# Mutating a minibinder against a FeoA-like domain

The binder covered a strand edge on the target, the sheet face beside it and a neighboring helical patch, a surface where leucines and isoleucines lay among several arginines. The target was a ferrous iron transporter FeoA-like domain-containing protein from Gammaproteobacteria.

Target sequence: MQSRTLAQVSPGHRVRLVSIRGDRALSRRLLALGLTVGNEVEVLHSRKGDVIVGRGGNRLALGHDIADRVVIEELG

Starting 90-residue minibinder: SWILTVNNNGKGAAGQAAVENKAFLETAIKLKEKGPITDKDIEEELDDMMKDLKEKFPDISEKKLKRLRKKWRKALKALAAGEDEIIVNQ

Computed backbone of the complex, before any changes:
């Protein structure tokens, strides 16, 4: 079974970050934005793998190359 | 490999601010899908966003609309230029 990534999540779903596939520079960029393993975010928009996520009152858009490196588990 | 962030001074993105942030971020994604982003593409999307905001929030000030347009234009031009991390403070 292939692991699901943030790029594959439908809008309206909440997810928990499980791991980040990539180099340390990417992990540090995501950490600075509050996107660490164990954190929960809501996917607010998705188009061809580009996603908008919400965490608290903040929103950010991630290009599909980045979103596809964020392994998640869907909640509920 | 790009990230675009909207910061709202810690007060949250509820209500009007949430609508503004989402409209801008969705527009950025739409523009990246089209391939090379031109100044014409950017101005057309800015026009549409301003129109939609006026319809949703009839009391929104022209001063605020001009400030948003200026900030959003700058961010979208940076995106078009291939910058990989762009932050908009609102």
């Amino acid at each position: 079974m292939q692991s699901r990534t943030l790029a594959q999540v439908s809008p309206g779903h909440r997810v928990r970050l499980v791991s980040i596939r990539g180099d340390r520079a990417l992990s540090r960029r995501l950490l600075a934005l509050g996107l660490t393993v164990g954190n929960e975010v809501e996917v607010l928009h998705s188009r061809k793998g580009d996603v908008i996520v919400g965490r608290g009152g903040n929103r950010l858009a991630l290009g599909h190359d980045i979103a596809d490196r964020v392994v998640i588990e869907e909640l509920g | 490999s790009w990230i675009l962030t909207v910061n709202n001074n810690g007060k949250g993105a509820a209500g009007q601010a949430a609508v503004e942030n989402k409209a801008f971020l969705e527009t950025a994604i739409k523009l990246k899908e089209k391939g090379p982003i031109t100044d014409k593409d950017i101005e057309e999307e800015l026009d549409d966003m301003m129109k939609d905001l006026k319809e949703k929030f009839p009391d929104i000030s022209e001063k605020k609309l001009k400030r948003l347009r200026k900030k959003w234009r700058k961010a979208l031009k940076a995106l078009a230029a291939g910058e990989d991390e762009i932050i908009v403070n609102q």

The binder's first strand paired with the target's edge, with backbone hydrogen bonds from Trp2, Leu4 and Val6 to target Gly63, Ala61 and Arg59. Its first helix crossed the sheet around target Ile52, and its second strand reached target Arg29. All structures and binding outcomes here were computed, and none was measured. Each variant was compared with the parent, the best design up to that point.

## Variant 1: V6Q

V6Q made predicted binding much weaker. Val6, in the binder's first strand, had formed a backbone hydrogen bond with target Arg59, and with glutamine the binder could not be placed reliably. Glutamine offers the same backbone groups, so the loss may have come from giving up valine's hydrophobic packing and preference for strands.

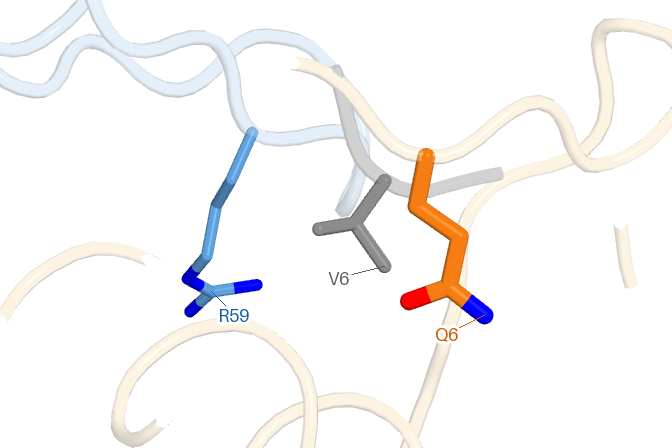
V6Q is shown near target Arg59, with the old side chain in gray, the new one in orange and the target in blue. In every panel, a dashed line is a polar contact in that particular model; only those that persist from model to model count as bonds in the text.

## Variant 2: E85K

With E85K, predicted binding was weaker. Glu85, in the binder's second strand, had formed a salt bridge with target Arg29, whereas lysine only grazed target Arg29 and Leu33. Reversing the charge probably removed a useful attraction, and Glu85 stayed.

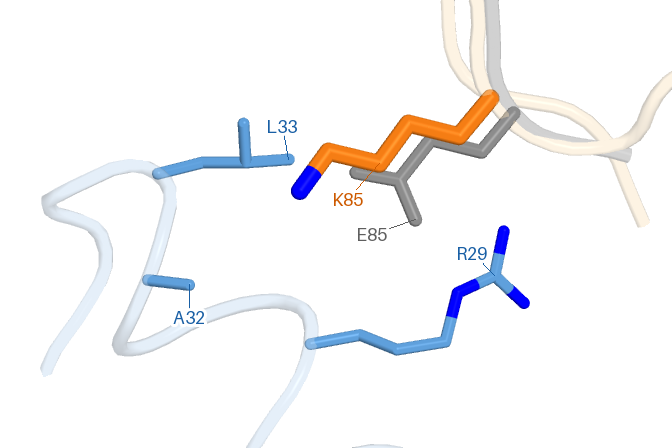
E85K is shown with target Arg29, Ala32 and Leu33.

## Variant 3: N21D/I29S

The pair N21D/I29S, both in the binder's first helix, gave much weaker predicted binding. Asp21 formed a salt bridge with target Arg59, which Asn21 had hardly reached. Ile29 had rested against target Arg47, Asp50, Ile52 and Ala61. Ser29 hydrogen-bonded to Arg47 and Asp50 but left the nonpolar Ile52 and Ala61, and other contacts shifted along the helix.

The new polar bonds may have been a poor exchange for hydrophobic burial, although this variant could not divide the cost between its mutations.

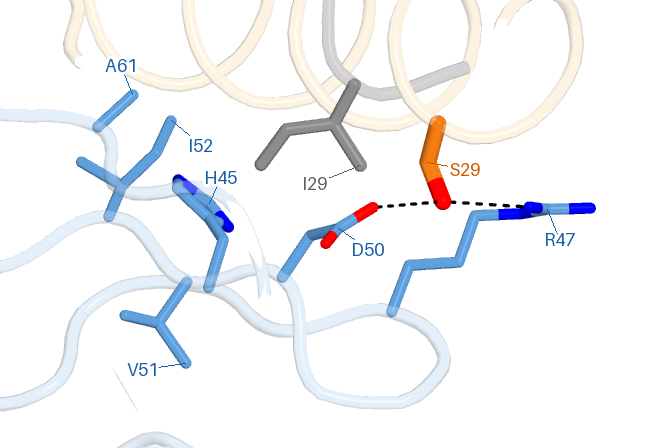
The I29S mutation is shown with target His45, Arg47, Asp50, Val51, Ile52 and Ala61.

## Variant 4: T5V

T5V left predicted binding about the same. Thr5, in the binder's first strand, had only brushed target Leu33, Arg59 and Leu60. Valine, with a methyl in place of the hydroxyl, settled against both leucines. The closer hydrophobic fit brought no clear benefit, and the parent was retained.

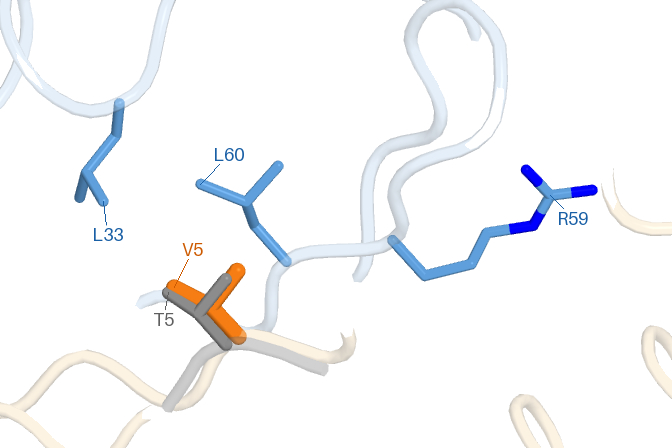
T5V is shown beside target Leu33, Arg59 and Leu60.

## Variant 5: I29S

On its own, I29S made predicted binding far weaker. Binder Ile29 had fitted against target Arg47, Asp50, Ile52 and Ala61, but the serine variant had no dependable bound arrangement. Serine was therefore damaging even without N21D, probably because it was too small and polar for this patch.

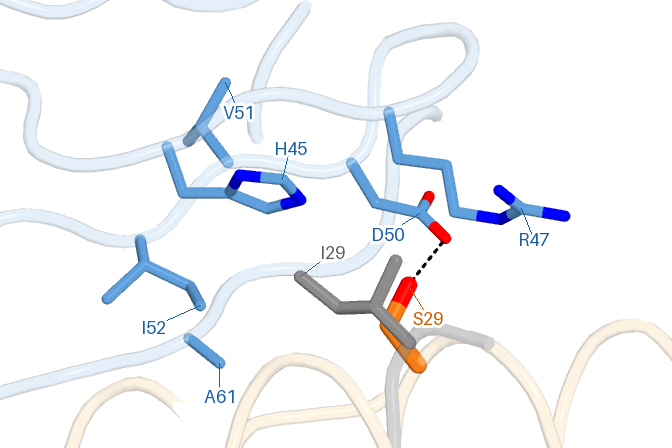
I29S is shown among target His45, Arg47, Asp50, Val51, Ile52 and Ala61.

## Variant 6: K40E

Predicted binding was essentially unchanged by K40E. Neither lysine nor glutamate at this site in the binder's second helix made lasting contact with the target, which plausibly explained why the charge mattered so little. The mutation was not kept.

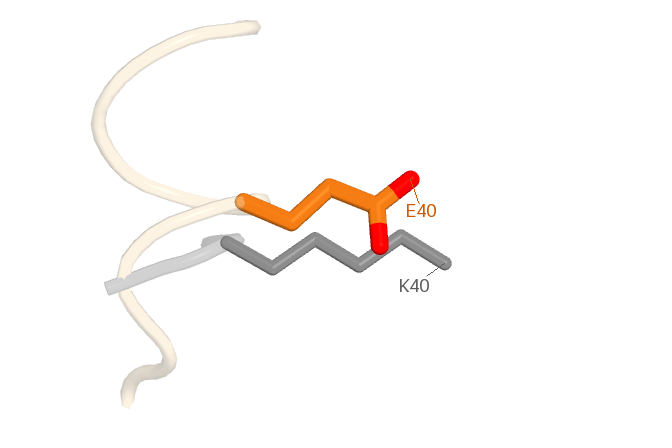
K40E is shown with no target residue close enough to draw.

## Variant 7: L4S

L4S led to much weaker predicted binding. Binder Leu4 had paired with target Ala61 through its backbone, and no convincing complex emerged with serine. That contact did not explain the need for leucine, whose side chain may have steadied the first strand against the rest of the binder.

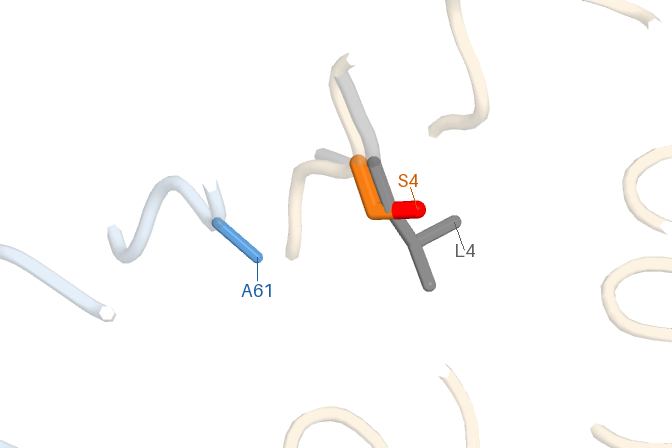
L4S is shown next to target Ala61.

## Variant 8: E33L

E33L made predicted binding stronger. Glu33, in the binder's first helix, had formed salt bridges with target Arg47 and Lys48. Leucine gave these up but still lay against both residues, presumably along the hydrocarbon parts of their side chains. Elsewhere, binder Gly12 gained a backbone hydrogen bond with target Gly57, and binder Ile29 lost contact with target Arg47.

Exposed salt bridges compete with water and often contribute little, so nonpolar contact may have been worth more here. This variant became the parent.

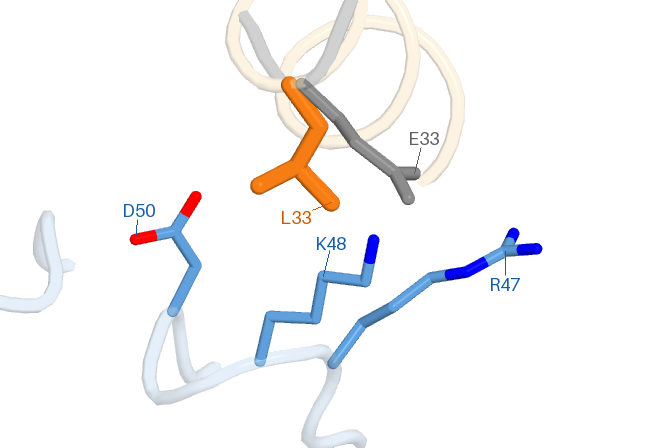
E33L is shown with target Arg47, Lys48 and Asp50.

## Variant 9: N21E

Adding N21E made predicted binding much weaker. Binder Asn21 had scarcely met target Arg59, while Glu21 formed a salt bridge with it. The backbone bond between binder Gly12 and target Gly57 disappeared. These changes did not readily account for so large a loss, and the parent kept Asn21.

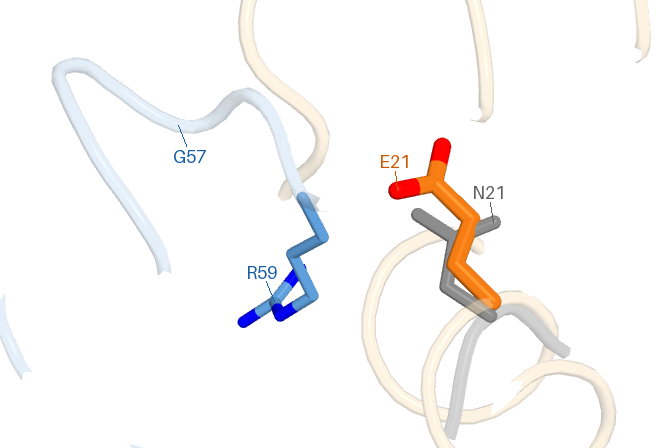
N21E is shown near target Gly57 and Arg59.

## Variant 10: T5V/K22M

Together, T5V/K22M gave stronger predicted binding. Binder Thr5 had contacted target Leu60, and Val5 reached target Leu33 as well. In the binder's first helix, Lys22 had lacked a steady partner, whereas Met22 lay against target Leu44 and Ile52. Binder Ile3 also gained contact with target Arg29.

T5V had been neutral on the earlier parent, which pointed toward methionine's flexible, nonpolar chain as the main contributor, though a joint effect remained possible. Both mutations were carried forward with E33L.

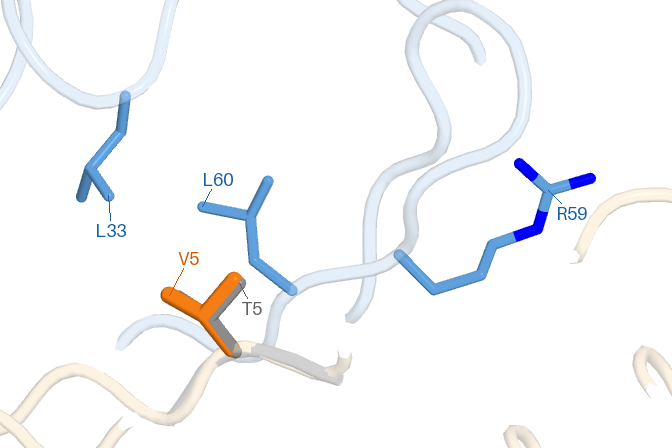
The T5V mutation is shown with target Leu33, Arg59 and Leu60.

## Variant 11: I29H

With I29H, predicted binding became far weaker. The parent's Ile29 had sat against target Asp50 and Ile52, and histidine left the binder's placement uncertain. Its flat, polar ring was apparently a poor substitute for a branched hydrocarbon, suggesting that bulk alone was not enough.

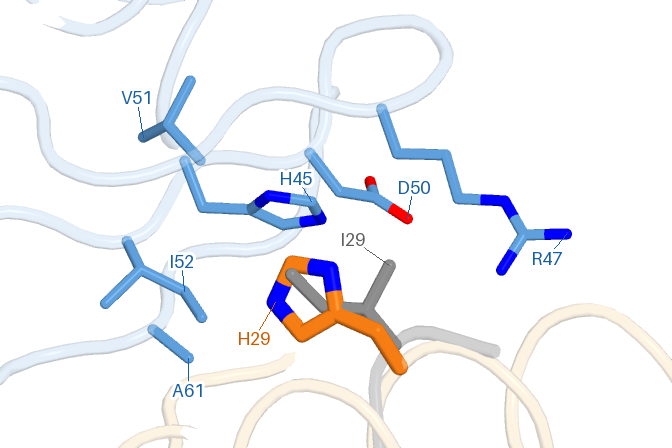
I29H is shown with target His45, Arg47, Asp50, Val51, Ile52 and Ala61.

## Variant 12: A13H

A13H made no appreciable difference to predicted binding. Ala13, in a binder loop, had skimmed target Gly56, Gly57 and Arg59. His13 leaned on Gly57 and formed a backbone hydrogen bond with it. Ordering a loop can cost as much as a new contact returns, which may have happened here. Alanine stayed.

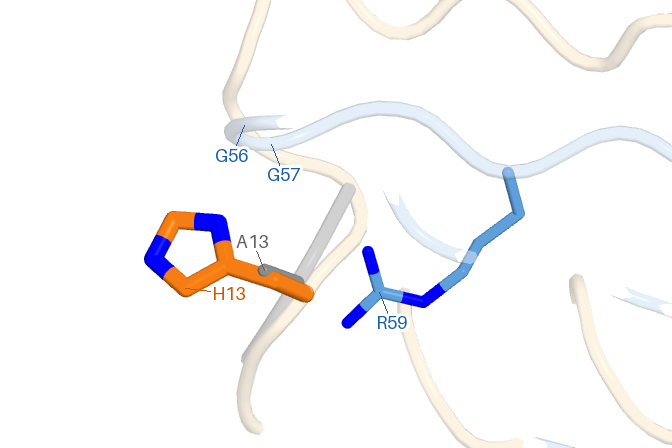
A13H is shown beside target Gly56, Gly57 and Arg59.

## Variant 13: V5I

After V5I, predicted binding was much as before. Binder Ile5 touched target Leu33 and Leu60, just as Val5 had. Both side chains are branched, nonpolar and suited to strands, and the extra carbon found no new partner. The parent kept valine.

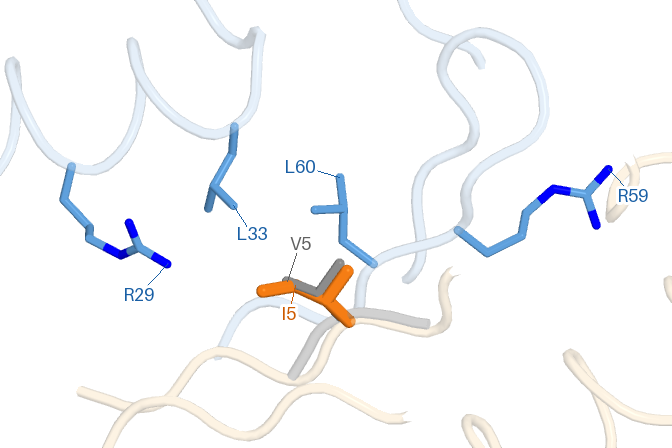
V5I is shown with target Arg29, Leu33, Arg59 and Leu60.

## Variant 14: A13R

A13R left predicted binding roughly level with the parent. Arginine rested against target Gly57, where binder Ala13 had made only glancing contact. The similar results for alanine, histidine and arginine suggested an exposed, tolerant loop position, and the mutation was not adopted.

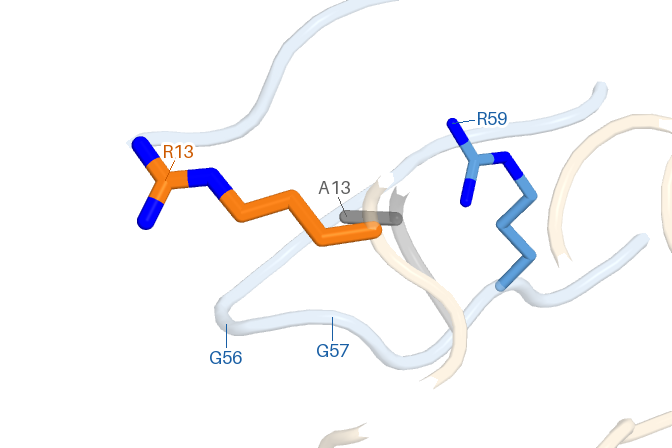
A13R is shown near target Gly56, Gly57 and Arg59.

## Variant 15: I29D

I29D produced much weaker predicted binding. Binder Ile29 had contacted target Asp50 and Ile52, while aspartate lost Ile52 and put a negative charge next to Asp50. Repulsion probably added to the cost, but the feature shared with serine and histidine was the loss of an aliphatic side chain.

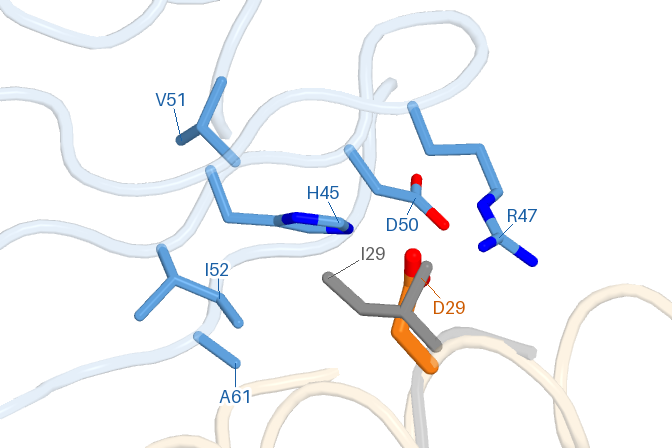
I29D is shown among target His45, Arg47, Asp50, Val51, Ile52 and Ala61.

## Variant 16: L4K

The L4K variant had far weaker predicted binding. Where binder Leu4 had supported a backbone pairing with target Ala61, lysine yielded no trustworthy docking. A long charged residue had now fared like a small polar one, consistent with a hydrophobic role for Leu4 in the binder's own fold.

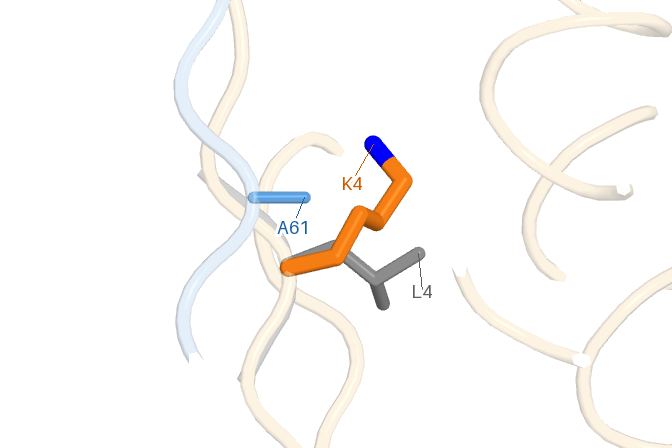
L4K is shown next to target Ala61.

## Variant 17: N21E

N21E, made on the parent carrying T5V/K22M/E33L, gave stronger predicted binding. Glutamate again turned binder Asn21's marginal contact with target Arg59 into a salt bridge, and binder Gly12 again lost its bond to target Gly57. This time, binder Asn8 hydrogen-bonded to the Gly57 backbone and binder Met22 gained contact with Arg59, although binder Trp2 slipped off target Leu62.

The parent differed from that of variant 9 only by T5V/K22M, so those mutations had changed the effect of glutamate. One inference was that Met22 helped position target Arg59 for the salt bridge, whereas Lys22 may have competed for the neighboring glutamate. This variant became the parent.

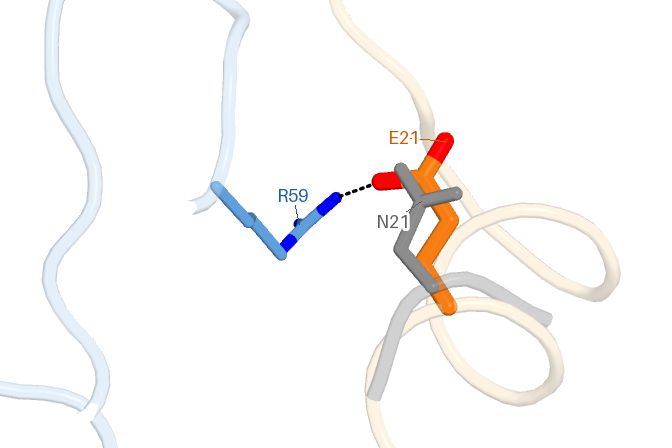
N21E is shown with target Arg59.

## Variant 18: L4T/M22W

Combining L4T/M22W made predicted binding much weaker. Binder Leu4 had paired with target Ala61, and binder Met22 had covered target Leu44, Ile52 and Arg59. The variant gave no reliable structure of the complex. Threonine may have repeated the earlier trouble at position 4, or tryptophan may have been too bulky, but their effects could not be separated.

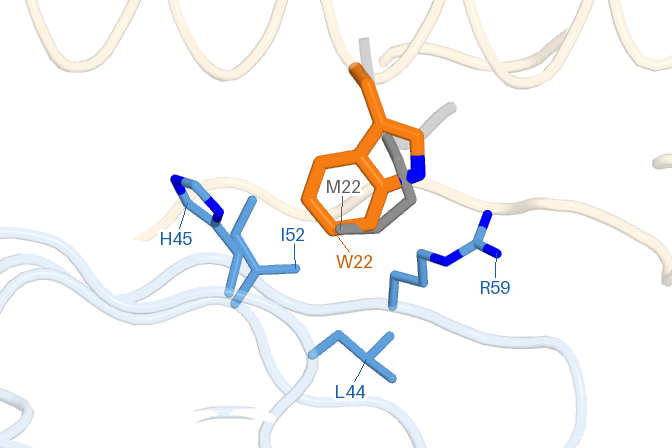
The M22W mutation is shown with target Leu44, His45, Ile52 and Arg59.

## Variant 19: M22K

M22K, which restored the starting residue, made predicted binding far weaker. Binder Met22 had lain against target Leu44, Ile52 and Arg59, and lysine held no persistent contact. This isolated the value of methionine in a design containing Glu21. A positive charge probably suited neither the hydrophobic patch nor the nearby arginine, and Met22 stayed.

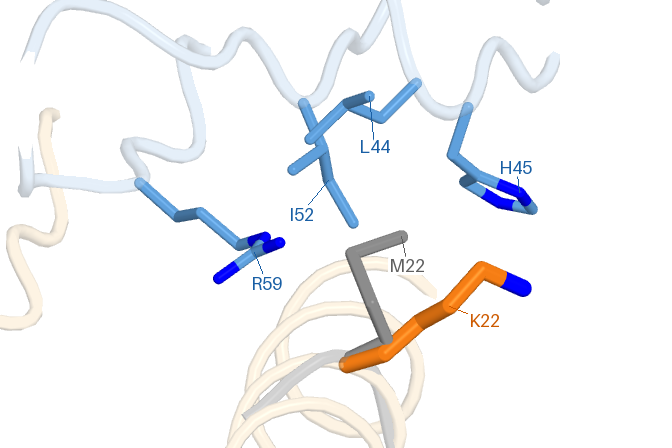
M22K is shown beside target Leu44, His45, Ile52 and Arg59.

## The resulting design: T5V/N21E/K22M/E33L

Variant 17 was the best overall, with a confidently modelled interface and much stronger predicted binding than the starting design.

Final sequence: SWILVVNNNGKGAAGQAAVEEMAFLETAIKLKLKGPITDKDIEEELDDMMKDLKEKFPDISEKKLKRLRKKWRKALKALAAGEDEIIVNQ

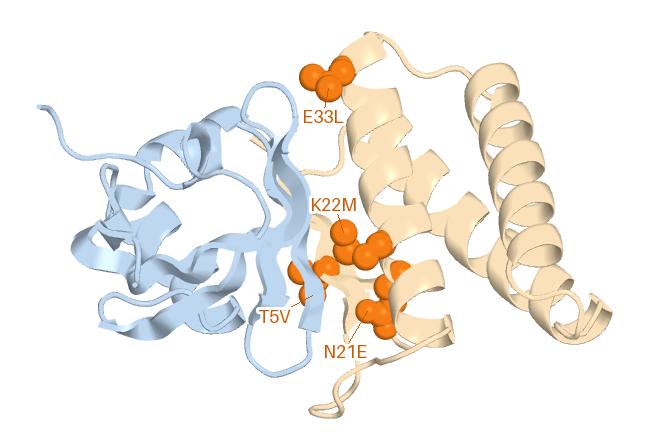
The whole final complex is shown with the target in pale blue, the binder in pale orange and the side chains that differ from the start as orange spheres.

## What this target wants from a binder

The predictions favored a hydrophobic binder strand paired with the target's edge from Arg59 to Gly63. Binder Trp2, Leu4 and Val6 supplied the backbone bonds, while Ile3 and Val5 covered the patch around target Leu33. Position 5 accepted threonine, valine or isoleucine, but polar replacements at positions 4 and 6 were strongly disfavored.

On the binder's first helix, the predictions favored nonpolar side chains: Ile29 and Met22 around target Ile52, and Leu33 against target Arg47. Acidic residues suited binder position 85, facing target Arg29, and position 21, facing target Arg59, although Glu21 helped only once Val5 and Met22 were present. Binder positions 13 and 40 were indifferent to the changes tried.

The modelled results argued against lysine at binder position 22 or 85, against polar or charged residues at position 29, and against assuming that a new salt bridge or hydrogen bond would be enough to improve a design.